User: The target is a bacterial methylated-DNA--protein-cysteine methyltransferase: MLKQQKSSPVGDLFITIDEKWIRNISYDEPKNWELQEGNIIEKELFQALTTQLDDYFEGKREHFDLPVLLKGTDFQQKVWQALSEIPYGVVVSYKDIAISAGSPKAVQAVGQANRANPIPIIIPCHRCVKSNGELGGYNGADVDKKQYLLALEKGLSLS

The starting minibinder is: ELHINSPAQRLARSFFREFYEAFMEQARLAREFGVTREYAKGVIREVYERLRRVLRERRGEFSEEEYRSLETRLDRLYAVYLRIVADEIN

The two are predicted to dock like this:
Amino acid sequence: MLKQQKSSPVGDLFITIDEKWIRNISYDEPKNWELQEGNIIEKELFQALTTQLDDYFEGKREHFDLPVLLKGTDFQQKVWQALSEIPYGVVVSYKDIAISAGSPKAVQAVGQANRANPIPIIIPCHRCVKSNGELGGYNGADVDKKQYLLALEKGLSLS
Amino acid sequence: ELHINSPAQRLARSFFREFYEAFMEQARLAREFGVTREYAKGVIREVYERLRRVLRERRGEFSEEEYRSLETRLDRLYAVYLRIVADEIN
Repeated sequence: MLKQQKSSPVGDLFITIDEKWIRNISYDEPKNWELQEGNIIEKELFQALTTQLDDYFEGKREHFDLPVLLKGTDFQQKVWQALSEIPYGVVVSYKDIAISAGSPKAVQAVGQANRANPIPIIIPCHRCVKSNGELGGYNGADVDKKQYLLALEKGLSLS
Repeated sequence: ELHINSPAQRLARSFFREFYEAFMEQARLAREFGVTREYAKGVIREVYERLRRVLRERRGEFSEEEYRSLETRLDRLYAVYLRIVADEIN
């Protein structure tokens, strides 16, 4: 297992890779976090992830080509699959995702699943907002990260 | 397990892009030239029908489970964009 840290424009990213799969990216340091170098396969995947994240933040990459493995309830999997389909620079509502995930009345539950996304940025939960355009569901620094990612994808100046 | 970048997943993202781009064009035409909601729904339906044909023609590229999943996701995406047109275009 690899556990590594990467600096980014939205702060430090705490990354877990297990075997051939990216398993988690966290904006907050996990409890009892200890760096682990991992094996050669995991190190190669970490290098690929780092390169693609750098390209994304520089505005040079719109799509990630990385192996991820998400574990969750059937409902969470449907929501995360729907989120993964939102194109770069596109924004949709929680209601839109509820419909796309096959549970059109489950808007609040979609918000919960969106916040539970284990691999943000790559699974673009930031592209899902409230119907009135508000970012929704987050307090403090996480709203700032979502705003940053959306501005980046729209080609706006980030100062 | 979710395989975010399989060939099936890439096709699903392209479906989303096709609907999104069609909707954005209709929204622009509605603002500039008064395109009606009913006309815009027709355009979305034409996108859906074309993408169904593309999926059917490429059936052999996917397992039966993948193909059925793509059909369901295409149908749901169509429903999303019919709702968006109804909400956003007069």

Where do they meet?

Expert: The binder's N-terminal loop lies along target W21, V68 and L69. Its helix 1 covers target E85, I86, P87, V90 and V92, while helix 3 reaches target E85, D96, I99 and S100. Every structure and outcome here is computed, and none rests on a binding measurement.

User: What do Y20F and R73E do to the starting binder?

Expert: Predicted affinity falls sharply, so the start remains the incumbent. Binder Y20 rests against target V90, and binder R73 forms a salt bridge with target E85. The variant has no reliable pose. Placing an acid opposite E85 is a plausible cause, but the loss of the tyrosine hydroxyl cannot be excluded.

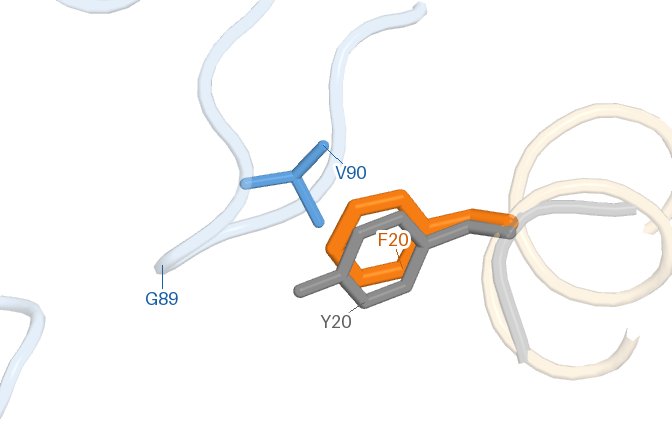
Y20F is overlaid on the earlier pose near target G89 and V90, with the old side chain gray, the new one orange and target residues blue. Here and below, any dashes link polar atoms that lie close in one sampled model; the text counts only contacts that most of the models share.

User: And E1Y with I4T, in the loop?

Expert: Predicted affinity rises, and both edits carry forward. Binder residue 1 shifts from target L69 to W21. Where isoleucine touched target V68, S84 and I123, threonine hydrogen-bonds to the backbone of target F64 and L66. The loop also pairs its own backbone with target L66 and V68, which suggests better anchoring, though this variant cannot separate the edits.

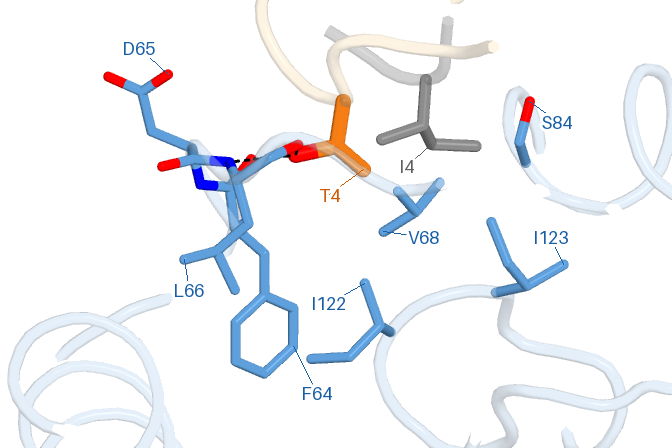
I4T is shown with target F64, L66, V68, S84 and I123.

User: What about N5D?

Expert: It brings a large fall in predicted affinity, and N5 stays. Both side chains touch target D65, but aspartate puts a negative charge beside that acid, so repulsion is the likely reason.

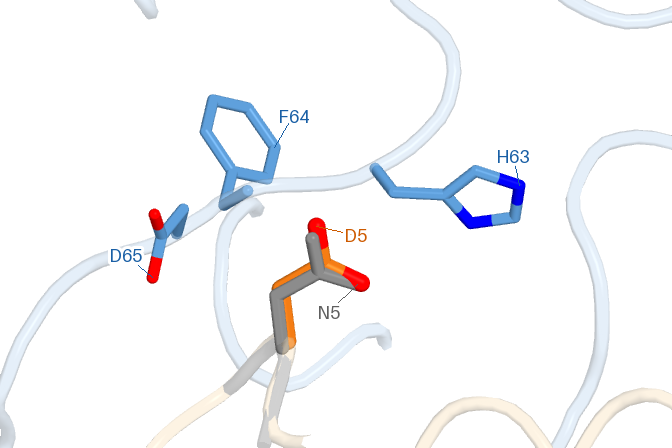
N5D is shown beside target H63, F64 and D65.

User: How does Y20L fare in helix 1?

Expert: Predicted affinity falls steeply, so the incumbent keeps tyrosine. Leucine still meets target V90, and the contacts do not explain the loss. Perhaps a broad aromatic ring covers this target loop better.

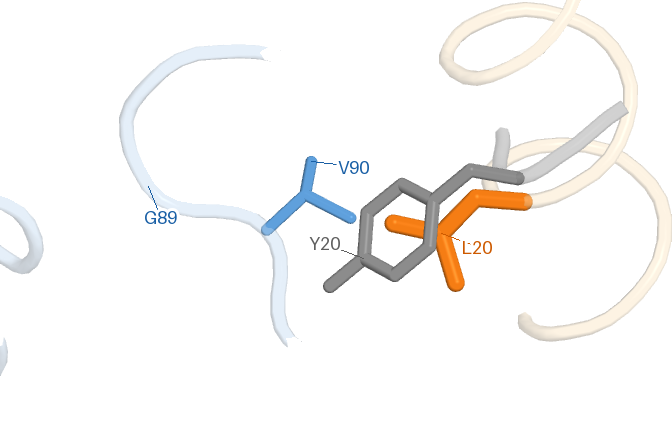
Y20L is shown near target G89 and V90.

User: What happens with L2Y and A12N?

Expert: Predicted affinity falls a long way, and the pair is dropped. In the incumbent, L2 lies against target V68 and pairs with its backbone, while binder A12 touches target E85. The variant cannot be placed with confidence. Tyrosine might crowd the loop, but either edit could contribute.

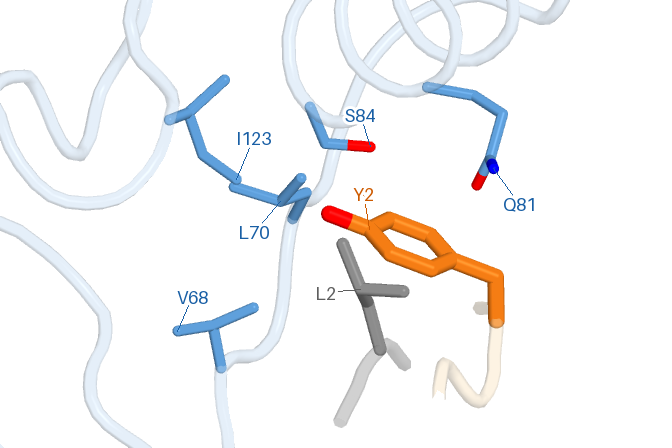
L2Y is shown among target V68, L70, Q81 and S84.

User: And V80Y, in helix 3?

Expert: There is a large fall in predicted affinity, so valine stays. Tyrosine keeps the contacts with target D96 and I99 and adds a hydrogen bond to D96. However, binder R76 loses target G102, and binder R83 loses target K95. The bulkier ring may disturb how the helix sits.

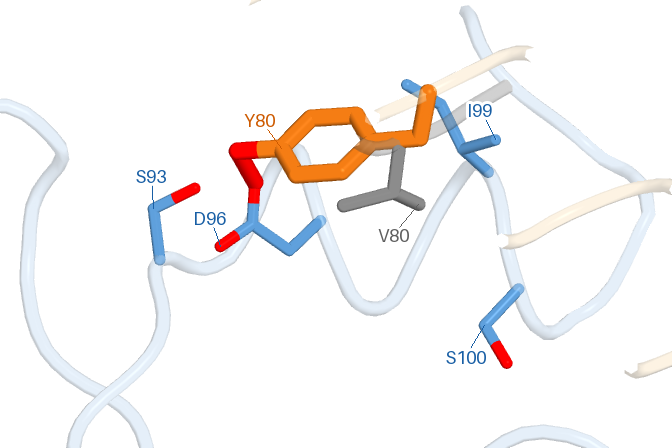
V80Y is shown with target D96, I99 and S100.

User: What if V80Y comes with T4K?

Expert: Predicted affinity again falls far below the incumbent's, and neither edit is kept. No dependable pose emerges. Lysine lacks the short hydroxyl side chain that suits the backbone of target F64 and L66, but V80Y is costly alone, so lysine's share is unknown.

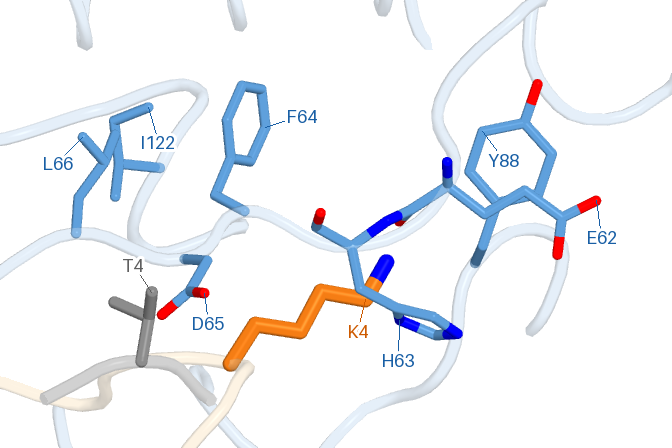
T4K is overlaid on the earlier pose near target F64, D65 and L66.

User: What does Y1G do?

Expert: Predicted affinity rises, making this the incumbent. Tyrosine leaned on target W21, whereas glycine only grazes target W21, V68 and L69. The contacts offer no clear reason for the gain, but the ring appears unnecessary.

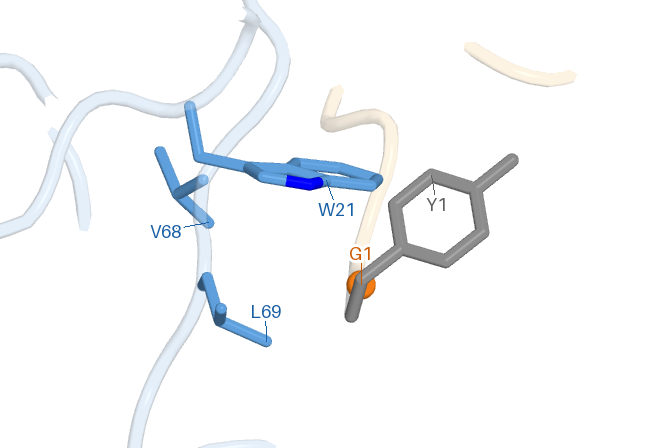
Y1G is shown near target W21, V68 and L69.

User: And I84R, near the end of helix 3?

Expert: Predicted affinity rises, and arginine is adopted. Isoleucine scarcely reaches target D96, and arginine only brushes target V91 and D96. A positive charge near that acid may help, although no salt bridge appears.

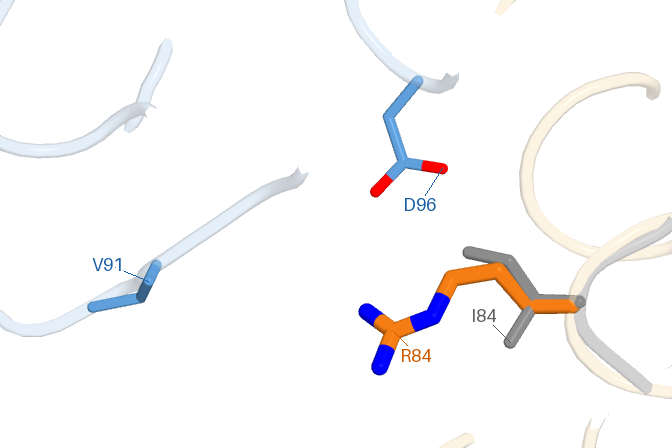
I84R is shown with target V91 and D96.

User: How about L2F with T4V?

Expert: Predicted affinity falls, leaving the incumbent in place. Phenylalanine adds a contact with target L70, valine reaches target I122, and the backbone pairing survives. But valine cannot make threonine's side-chain hydrogen bonds to target F64 and L66, which may outweigh the added packing. Binder H3 also leaves target W21, and binder Q9 loses its bond to target S84.

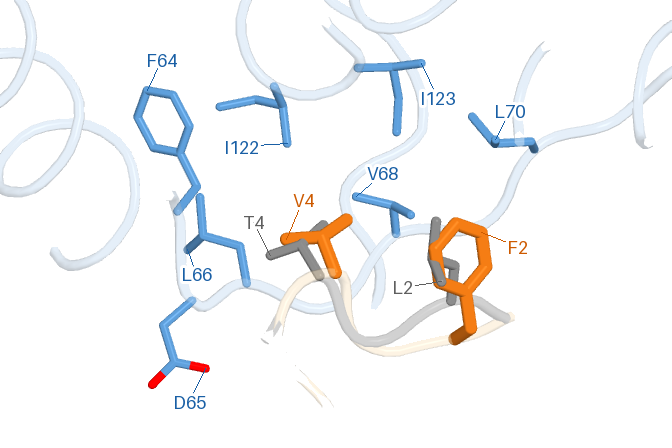
T4V and L2F are shown with target F64, L66, V68, L70 and I122.

User: What comes of A12I?

Expert: Predicted affinity is about level, and alanine stays. Either residue touches target E85, and a new contact between binder R83 and target I99 brings no evident benefit.

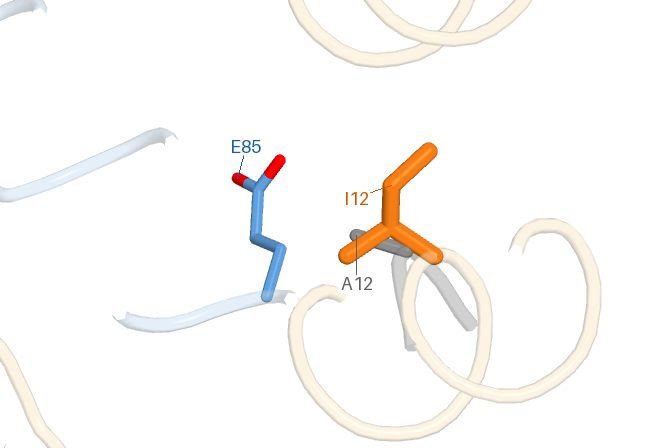
A12I is shown beside target E85.

User: And G1A with R17P?

Expert: Predicted affinity falls heavily, and both are discarded. Alanine meets target W21 as binder H3 loses it. Proline keeps arginine's contact with target P87 but not its hydrogen bond to the backbone of target Y88. Proline also tends to disrupt helices, making it the likelier culprit, though it is not tested alone.

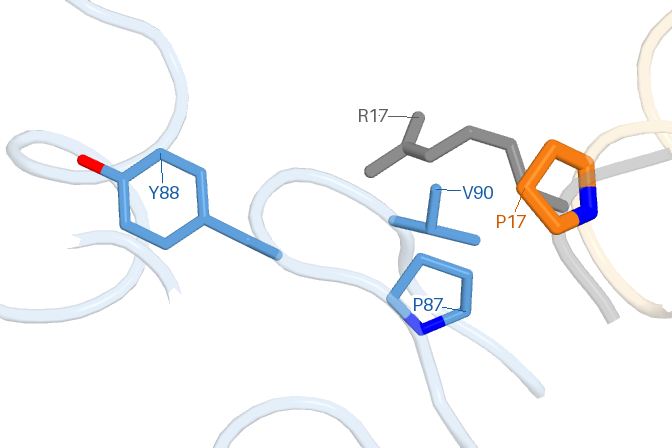
R17P is shown with target P87, Y88 and V90.

User: What does T4I do by itself?

Expert: Predicted affinity falls sharply, so threonine remains. Isoleucine touches target F64, V68 and I122 and preserves the backbone pairing with target L66, but the side-chain hydrogen bonds disappear. So do the links from binder H3 and Q9 to target W21 and S84. This isolates position 4 and suggests that its hydroxyl matters more than hydrophobic bulk.

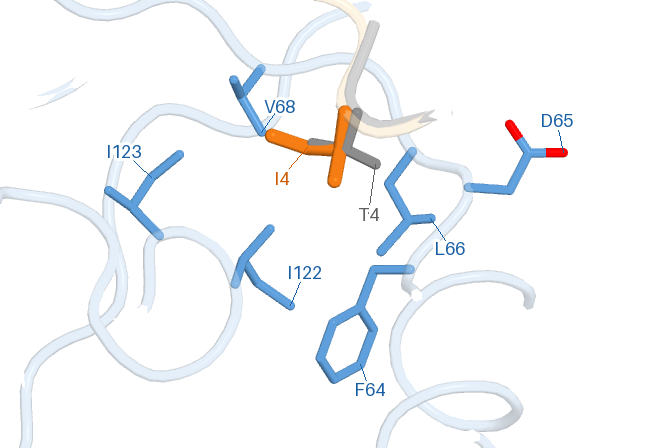
T4I is shown among target F64, L66, V68 and I122.

User: What about G1Q with A12I?

Expert: Predicted affinity hardly moves, and the incumbent stands. Glutamine rests on target W21, which glycine only skims, and isoleucine meets target E85 as alanine does. Both positions seem to tolerate these larger side chains.

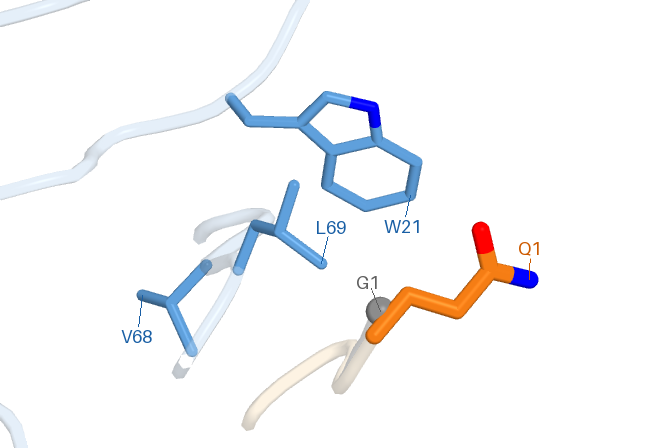
G1Q is shown near target W21, V68 and L69.

User: And N5G with A12N?

Expert: Predicted affinity rises, and the pair joins the incumbent. Glycine gives up most of the contact with target D65 and may let the loop bend more easily. Asparagine adds a hydrogen bond to target E85 that alanine cannot make. Binder R76 gains a bond to the backbone of target S100, while binder Q9 loses one to the backbone of target S84. Neither edit can be credited alone.

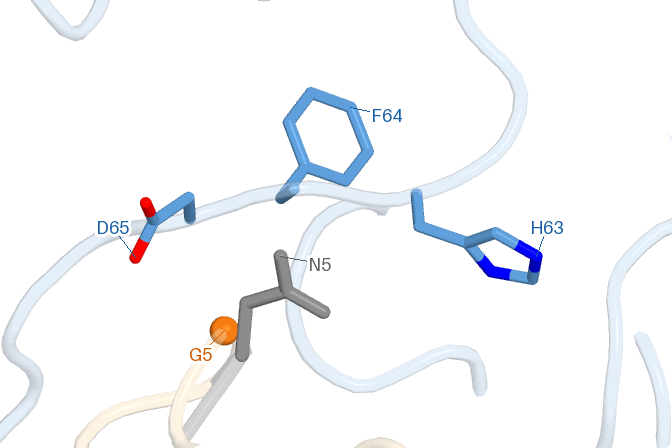
N5G is shown beside target H63, F64 and D65.

User: How does R76V fare in helix 3?

Expert: Predicted affinity falls, so arginine is retained. Valine still touches target S100 but loses the hydrogen bond there and the contact with target G102. Binder N12 also loses its bond to target E85. The position seems to favor a long hydrogen-bond donor.

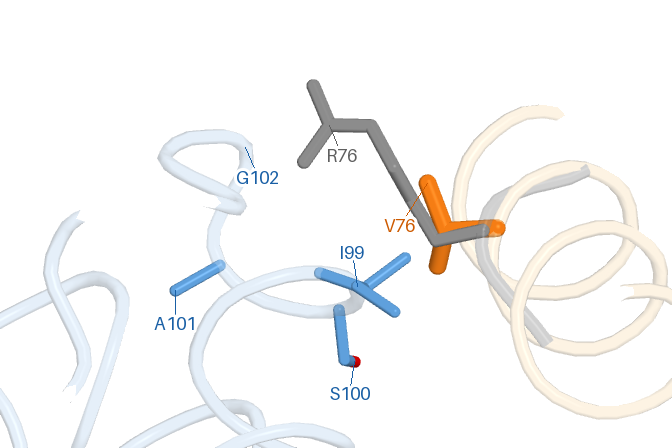
R76V is shown with target I99, S100 and G102.

User: What happens with L2M and T4V?

Expert: The fall in predicted affinity is large, and neither edit is kept. Backbone pairing persists, but methionine loses leucine's packing against target V68, and valine loses the hydroxyl bonds to target F64 and L66. Binder H3, Q9 and R13 also lose links to target W21, Q81 and H63, respectively. This fits a need for threonine, although methionine may contribute.

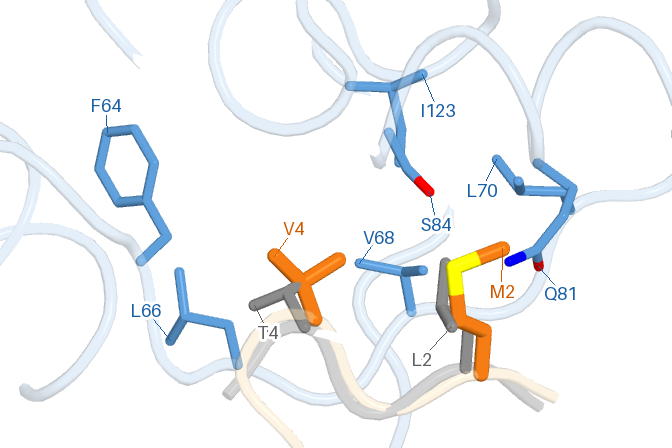
T4V and L2M are shown among target F64, L66, V68 and L70.

User: Which design comes out best overall?

Expert: The incumbent carrying E1G, I4T, N5G, A12N and I84R, whose predicted affinity is far above the start's and whose interface is modelled with confidence: GLHTGSPAQRLNRSFFREFYEAFMEQARLAREFGVTREYAKGVIREVYERLRRVLRERRGEFSEEEYRSLETRLDRLYAVYLRRVADEIN

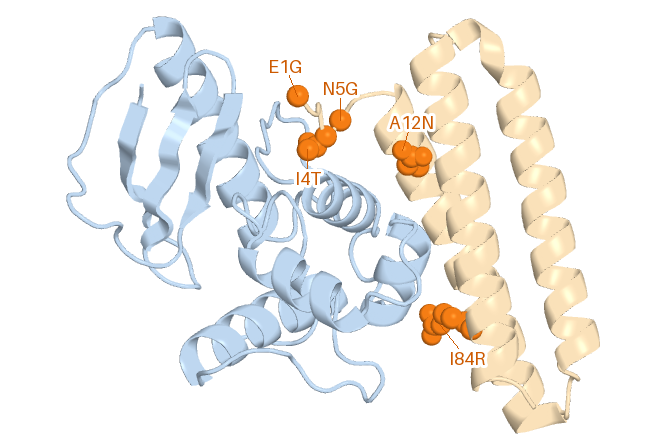
The final complex has the target in pale blue, the binder in pale orange and the side chains that differ from the start as orange spheres.

User: So what does this target want from a binder?

Expert: The predictions favor a loop that pairs with the backbone of target L66 and V68, with leucine at binder position 2 and threonine at 4 to bond with exposed backbone. Glycine suits position 1, and glycine at 5 is favored together with asparagine at 12.

In helix 1, they favor tyrosine at 20 against target V90, and probably arginine at 17 reaching target Y88. Binder F16 covers target I86, P87 and V92, though it is never varied. In helix 3, they favor compact valine at 80 and arginines at 76 and 84, near target S100 and D96, and probably at 73, opposite target E85.

They disfavor an acid beside target D65, a purely hydrophobic residue at binder position 4, leucine at 20, valine at 76 and tyrosine at 80. Paired edits also caution against proline at 17, an acid at 73 and replacing leucine at 2.